# Reading a minibinder's interface on a phage protein

Our starting design is an 81-residue minibinder that lays two helices against the target, a phage protein.

Target sequence: MRVYIAGPMSGIPGFNRSEFHSAATLLSGDGHVVLNPAILPDGLEQREYMDICCAMIRCADGVYMLDGWENSAGARAENALAEKLGMVVMYQGDQFS

Starting design: NRLIRRIIRALRRLSRFLQREVLKILMIIDAAIAEAKAEFGPDSPVAKALERIRRETVRTYNRIERIIRRTIRELEEILAQ

Here is the predicted structure of the unmutated complex.
């Protein structure tokens, strides 16, 4: 299925990109088409990141919430949107144990 | 507190299991939807019924997962006291 990765990014040094890329590798290995916002270049305005990410979510069938998403306003908004749109909402943290 | 930690671990295992199983279920439903659309048309009653089953499956899984995660948070709050 098409899966968007959501999690804390703008409030963490380096935008927490490594966690997004690790999740993308795992989800791709399971046969999903991954929509990974961490592939976006630095230097865009916040509004531009939000517009692109909203488009990615609207193209997805599910969302994968990274650990720490509860502390990110953007990730909390994406979680609520995914619930409202009836998308499959998945969570990190316990996938390997 | 040892029992609480064990219950949290069991709930996390349940969450991972349910996540894997719902994805398998959705693969089956999506294959059936594709077949129904090919045979009867995208707006056919059969295709629409299968899409309703898919929506309810997702809604149920999301609700159960939300309950599990809320329960884990409550147990973690007890441990933090």
């Amino acid at each position: 299925m098409r899966v968007y990765i959501a999690g804390p990014m703008s409030g963490i040094p380096g935008f927490n990109r490594s966690e997004f890329h690790s999740a993308a590798t795992l989800l791709s290995g399971d046969g999903h088409v991954v929509l990974n916002p961490a592939i976006l270049p630095d230097g865009l305005e916040q509004r531009e990141y939000m517009d692109i990410c909203c488009a990615m979510i609207r193209c997805a069938d599910g969302v994968y919430m990274l650990d720490g998403w509860e502390n990110s306003a953007g990730a909390r908004a994406e979680n609520a949107l995914a619930e409202k749109l009836g998308m499959v909402v998945m969570y990190q943290g316990d996938q390997f144990s | 507190n040892r029992l609480i930690r064990r219950i949290i671990r069991a709930l996390r295992r349940l969450s991972r299991f349910l996540q894997r199983e719902v994805l398998k279920i959705l693969m089956i439903i999506d294959a059936a939807i594709a077949e129904a659309k090919a045979e009867f048309g995208p707006d056919s009653p059969v295709a629409k019924a299968l899409e309703r089953i898919r929506r309810e499956t997702v809604r149920t899984y999301n609700r159960i997962e939300r309950i599990i995660r809320r329960t884990i948070r409550e147990l973690e709050e007890i441990l933090a006291q």

Every structure here is a model, and every statement about binding comes from calculation rather than experiment.

On the binder's helix 1, Arg16 rests against the target's Asp94 and Gln95, and Leu23 against its Met1 and Met90. Binder Gln19 touches target Met90 and hydrogen-bonds to the backbone of Tyr91.

On helix 2, the binder's Val58 and Tyr61 meet target Val88, its Asn62 hydrogen-bonds to the backbone of Met87 and Val89, and its Glu65 leans on Tyr91. Binder Arg66 and Arg69 form salt bridges with target Glu83 and Glu70, respectively.

Mutations always refer to the binder. Each variant is built on the incumbent, the best design so far, and compared with it.

## 1. R12F/R13V/R66L/R69E

What happens when four arginines are replaced at once?

Result: The mutations are predicted to impair binding, and the model cannot place the variant reliably. Binder Arg12 and Arg13 have little or no contact to lose, but Arg66 and Arg69 supply the salt bridges to target Glu83 and Glu70. Removing those, and offering Glu70 a like charge, is a plausible cause.

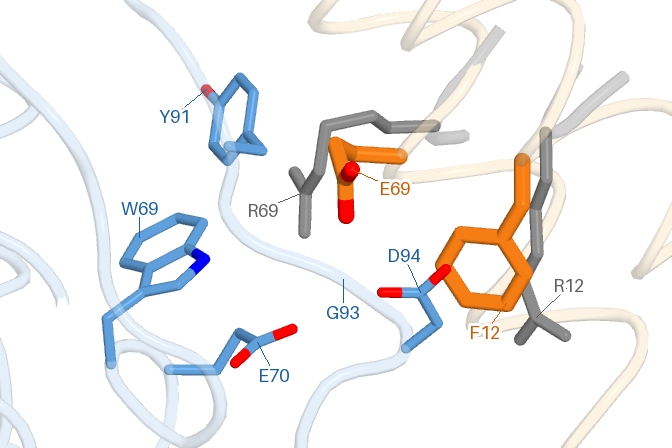
R69E and R12F near target Glu70, Tyr91 and Asp94, with old side chains gray, new ones orange and target residues blue. The close-ups each come from a single predicted structure, whose polar contacts are dashed; the text follows the consensus of the predictions, so the two can differ.

## 2. E65M

How does methionine compare with glutamate at position 65?

Result: This variant is a better predicted binder and becomes the incumbent. Both side chains lie against target Tyr91, so the partner is unchanged. An uncharged chain probably suits that aromatic ring, and the acidic surface around it, better than a carboxylate does.

In this model, binder Tyr61 also hydrogen-bonds to the backbone of target Val89, binder Leu26 touches Val88, and binder Arg16 keeps only its Gln95 contact.

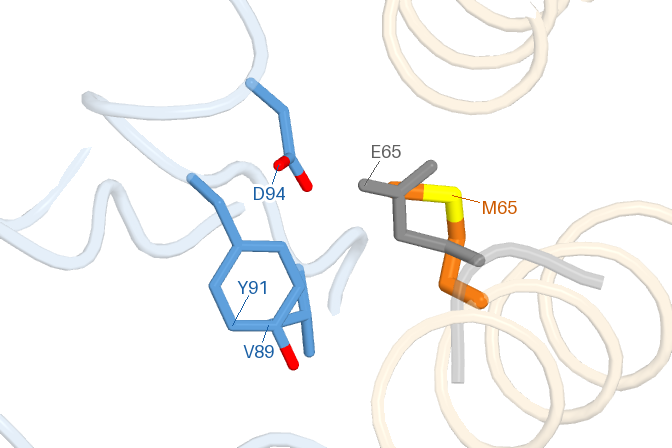
E65M beside target Val89, Tyr91 and Asp94.

## 3. Q19E/L26A/Y61K/M65L

What follows from two new charges and two different hydrophobic side chains?

Result: Binding is predicted to suffer greatly, and no dependable pose emerges. In the incumbent, these four residues cover the target from Val88 to Tyr91, with Gln19 and Tyr61 bonding to its backbone. Glutamate lacks glutamine's hydrogen-bond donor and alanine has little reach, though the blame cannot be divided.

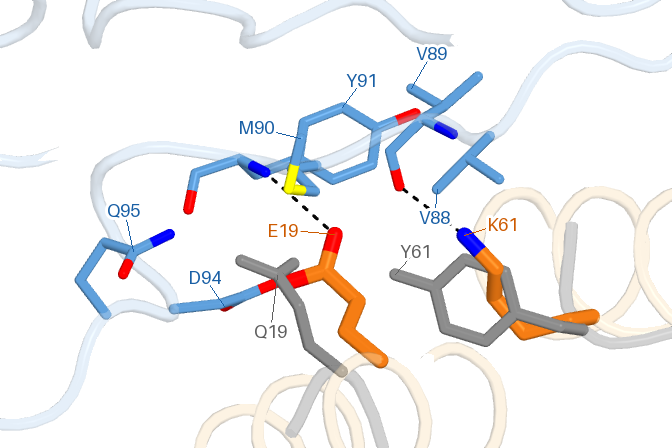
Q19E and Y61K along target Val88, Val89, Met90 and Tyr91.

## 4. R16I

Does it matter if Arg16 on helix 1 becomes isoleucine?

Result: Predicted binding is essentially unchanged, so the incumbent stays. Arginine touches target Gln95, whereas the shorter isoleucine finds no lasting partner. That contact seems to contribute little.

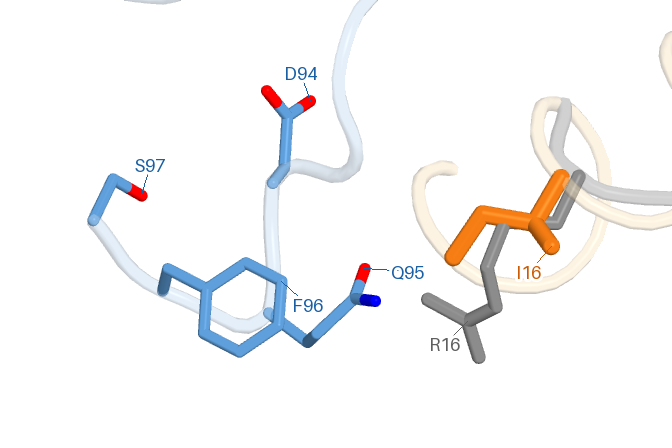
R16I near target Asp94, Gln95 and Phe96.

## 5. L3R/A10L/M65Q/R70K

What do two mutations on each helix add up to here?

Result: By the model, the variant is about as likely to bind as the incumbent, which remains. Binder positions 3, 10 and 70 have no consistent target contact before or after. Gln65 only grazes target Tyr91, so its tolerance hints that shedding the negative charge at 65 matters more than close packing.

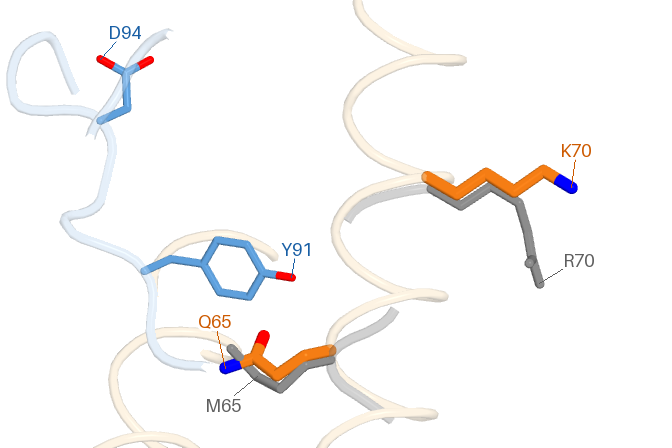
M65Q and R70K with target Tyr91 and Asp94.

## 6. S15K/R16Y/Q19L/Y61L

How does the binder fare with lysine, tyrosine and two leucines at these positions?

Result: It is a much poorer predicted binder. Its Lys15 gains a salt bridge to target Asp94, but Tyr16 merely brushes that loop. Leu19 still meets target Met90 and Leu61 scarcely reaches Val88, and both backbone hydrogen bonds are gone. Binder Leu23 also shifts from Met90 to Val88, while Met65 loses Tyr91. The new salt bridge apparently cannot make up for a loosened hold on the strand.

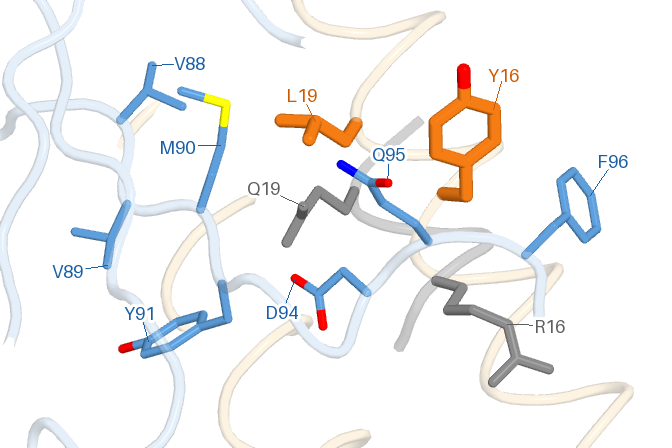
R16Y and Q19L beside target Met90, Tyr91, Asp94 and Gln95.

## 7. I72F

What does an aromatic ring at position 72 do?

Result: The computed effect is neutral, and the mutation is not kept. Neither isoleucine nor phenylalanine steadily engages the target from this part of helix 2, so the added bulk goes unused in this variant.

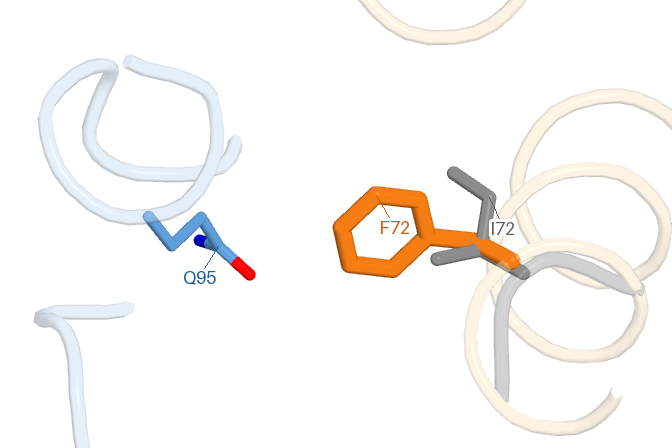
I72F with target Gln95.

## 8. R16K/L26F/V58A/Y61D

Can one side chain grow while three others shrink?

Result: The combination is computed to be strongly unfavorable, leaving the pose uncertain. R16K is conservative, but binder Leu26, Val58 and Tyr61 all surround target Val88. Reshaping that hydrophobic cluster, adding a carboxylate and removing tyrosine's bond to Val89 may together undo the fit.

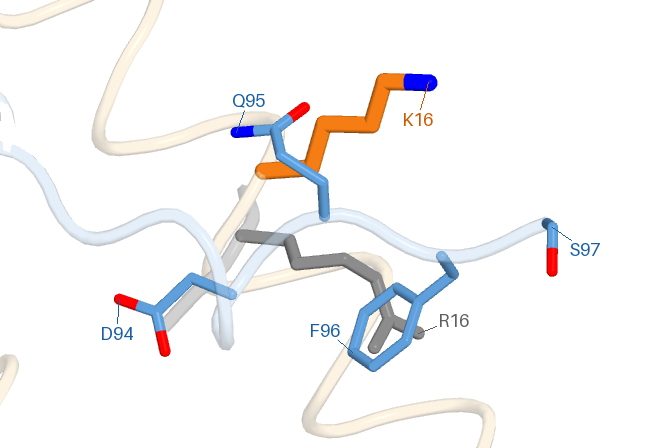
R16K near target Asp94, Gln95 and Phe96.

## 9. S15N/Q19N/Y61E/R69A

What about two asparagines on helix 1, with glutamate and alanine on helix 2?

Result: This variant is far less likely to bind, by the model, and has no trustworthy placement. Binder Asn19 may be too short to reach the backbone of target Tyr91, and Glu61 cannot donate a hydrogen bond to Val89. Ala69 can supply neither the Glu70 salt bridge nor arginine's long contact with Tyr91.

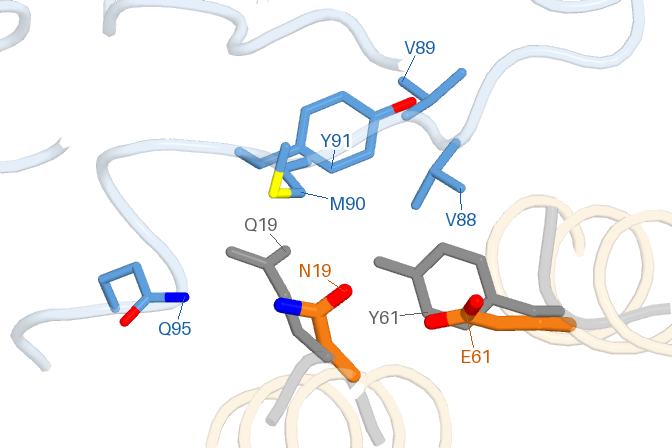
Q19N and Y61E, overlaid on the earlier design's pose, beside target Val88 through Tyr91.

## 10. S15N/R16L/V58A/Y61F

How does phenylalanine at 61 fare alongside three other mutations?

Result: A large loss of binding is predicted, with no settled pose. Binder Ser15 has no steady partner, and Arg16 was dispensable in variant 4, which points toward helix 2. There, Phe61 lacks tyrosine's hydroxyl, the presumed donor to target Val89, and Ala58 offers Val88 less surface. Either could matter.

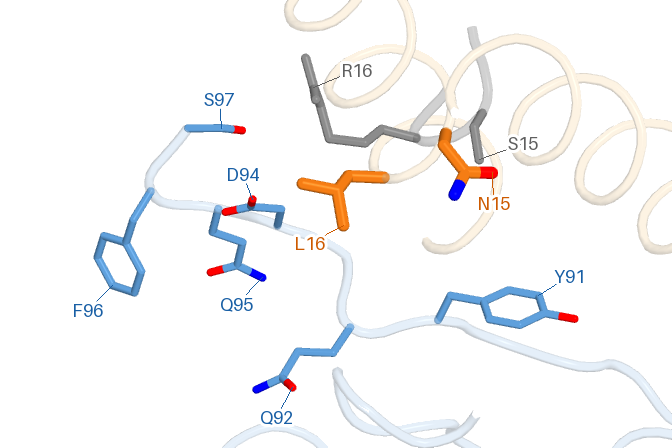
R16L and S15N near target Tyr91, Asp94 and Gln95.

## 11. R16F/Y61L/R66K/R73L

What if three arginines change together with Tyr61?

Result: The model rates this a far poorer binder and cannot position it with confidence. Binder Lys66 retains the charge that pairs with target Glu83, and Arg73 has no regular contact to lose. Leu61, which cannot bond to the Val89 backbone, is a reasonable suspect, although it is not tested alone.

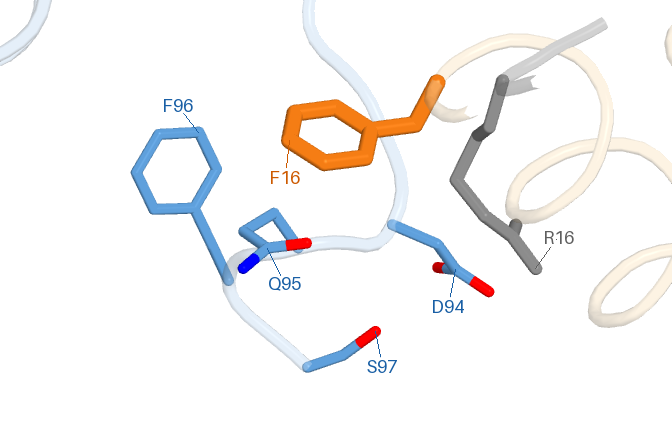
R16F beside target Asp94, Gln95 and Phe96.

## 12. N62G

What happens when Asn62 on helix 2 becomes glycine?

Result: The mutation is predicted to impair binding. Asparagine sits against target Val89 and hydrogen-bonds to the backbone of Met87 and Val89, while glycine keeps none of these contacts. An amide can both donate and accept hydrogen bonds, which likely suits an exposed strand edge. Glycine may also weaken the helix.

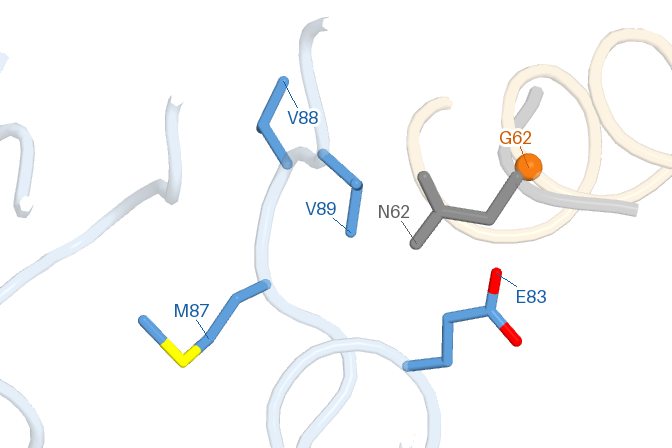
N62G facing target Glu83, Met87, Val88 and Val89.

## 13. R16Q/N62W/M65K/R69I

How does tryptophan at 62 do in this company?

Result: Binding is computed to be much less likely, and the model finds no convincing arrangement. The bulky ring cannot reproduce asparagine's paired bonds to target Met87 and Val89, and it may crowd the strand. Binder Lys65 and Ile69 also replace two partners of Tyr91 and remove the bridge to Glu70, so several causes are possible.

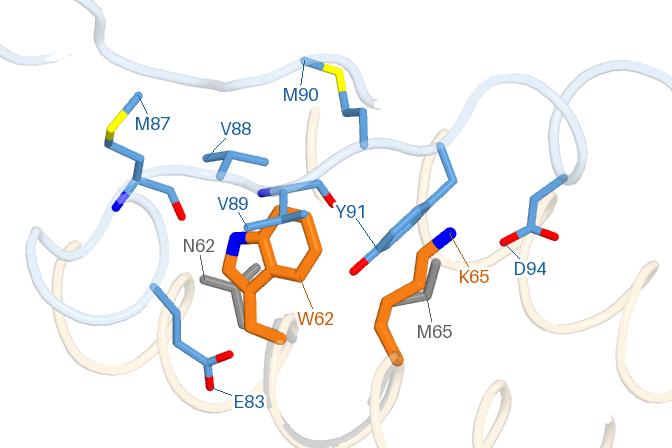
N62W and M65K, overlaid on the earlier design's pose, near target Met87, Val89 and Tyr91.

## 14. M27E

Does a negative charge at position 27 make a difference?

Result: Predicted binding holds about level, and the incumbent stands. Neither side chain makes lasting contact with the target, so the charge presumably sits harmlessly in solvent.

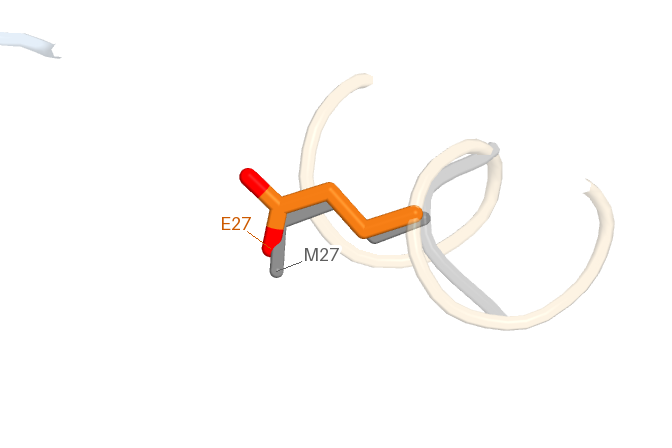
M27E, with no target residue close enough to be drawn.

## 15. V58I

What is one extra carbon worth at position 58?

Result: The variant is neither a better nor a poorer predicted binder, and it is set aside. Isoleucine meets target Val88 as valine does, suggesting that either branched hydrophobic side chain serves.

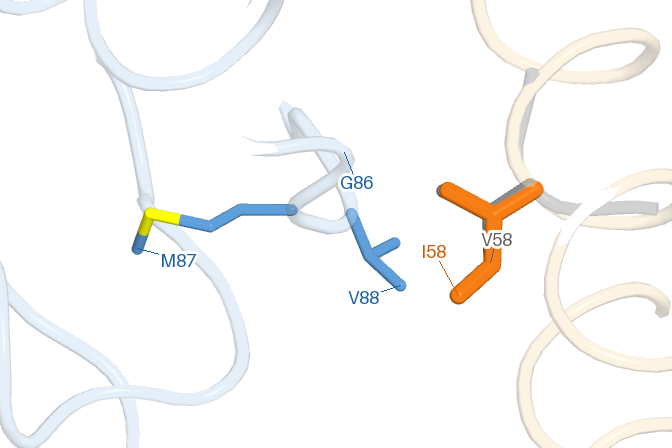
V58I beside target Gly86, Met87 and Val88.

## 16. Q19Y/Y61I/R66N/R69L

What if tyrosine appears at 19 and leaves 61, while two arginines become neutral?

Result: These mutations are predicted to impair binding severely, and the pose is unresolved. They replace the binder residues that bond to the backbone of target Tyr91 and Val89, along with those that bridge to Glu83 and Glu70. Losing so many polar anchors together probably explains the drop.

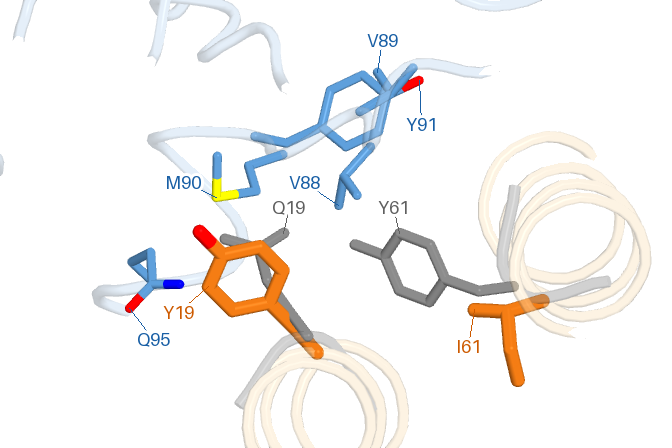
Q19Y and Y61I, overlaid on the earlier design's pose, along target Val88 through Tyr91.

## 17. L23W/M27E/Y61H/I72F

What comes of tryptophan at 23 and histidine at 61, combined with M27E and I72F?

Result: The set is computed to be favorable, and all four mutations pass into the new incumbent. Where binder Leu23 reaches only target Met1 and Met90, Trp23 also covers Val3, His32, Asp61 and Val88. Binder His61 gives up tyrosine's packing on Val88 but preserves the hydrogen bond to the Val89 backbone.

Binder Glu27 remains without a partner, while Phe72 now meets target Phe96. So does binder Ile8, as Arg12 bonds to the Phe96 backbone and Arg16 forms a salt bridge with Asp94.

Because M27E and I72F were each neutral alone, the broad tryptophan contact is an attractive explanation. No variant separates it from Y61H or from a joint effect, however.

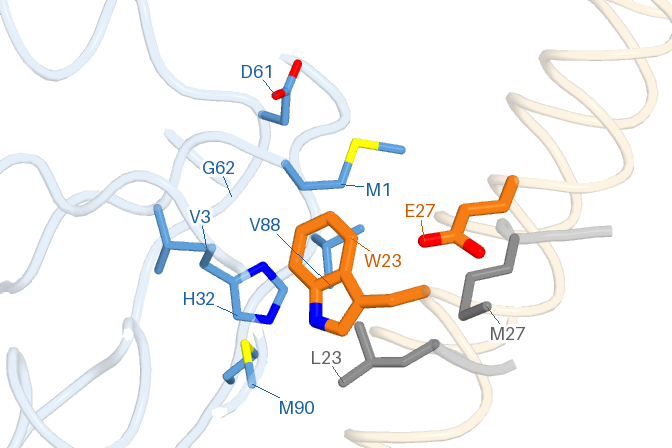
L23W and M27E with target Met1, Val3, His32, Asp61, Val88 and Met90.

## 18. T60L

How does leucine compare with threonine at position 60 on helix 2?

Result: By the model, this variant is less likely to bind, so the incumbent is retained. Neither residue steadily touches the target, and the contacts do not explain the loss.

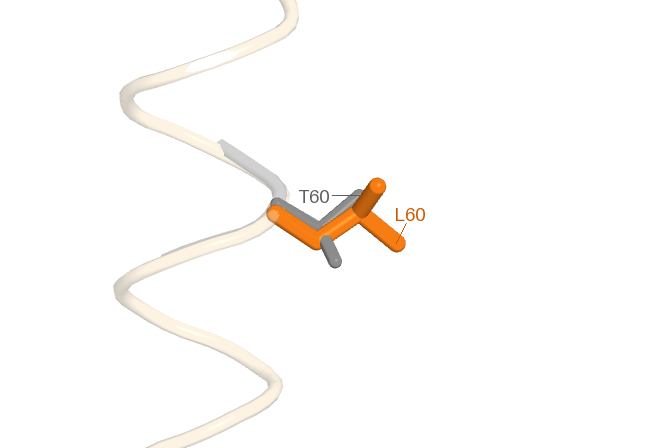
T60L, with no target residue near enough to be shown.

## What this target asks of a binder

The best design is variant 17, carrying L23W/M27E/Y61H/E65M/I72F. It is a far better predicted binder than the start, and its interface is modelled with confidence.

Final design: NRLIRRIIRALRRLSRFLQREVWKILEIIDAAIAEAKAEFGPDSPVAKALERIRRETVRTHNRIMRIIRRTFRELEEILAQ

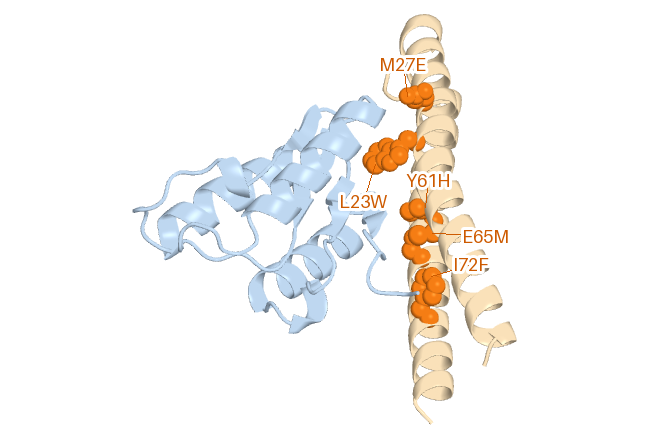
The final complex, with the target pale blue, the binder pale orange and side chains that differ from the start as orange spheres.

The predictions favor side chains that hydrogen-bond to the target's backbone from Met87 to Tyr91: binder Gln19, Asn62, and a ring with a donor at 61, either tyrosine or histidine. Only Asn62 is tested alone.

Around these, they favor hydrophobic cover: Trp23 over the patch around target Met1 and Met90, valine or isoleucine at 58 against Val88, and an uncharged residue such as Met65 against Tyr91. In the final model, binder Ile8 and Phe72 also help enclose target Phe96.

The target's acidic residues are met by arginines, with binder Arg66 on Glu83, Arg69 on Glu70, Arg20 on Asp30, and Arg12 and Arg16 on Asp94. Position 16 also tolerated isoleucine in an earlier incumbent.

The predictions argue against glutamate at 65, glycine at 62 and leucine at 60. Less directly, they discourage combinations that strip away the backbone hydrogen bonds or the salt bridges of helix 2.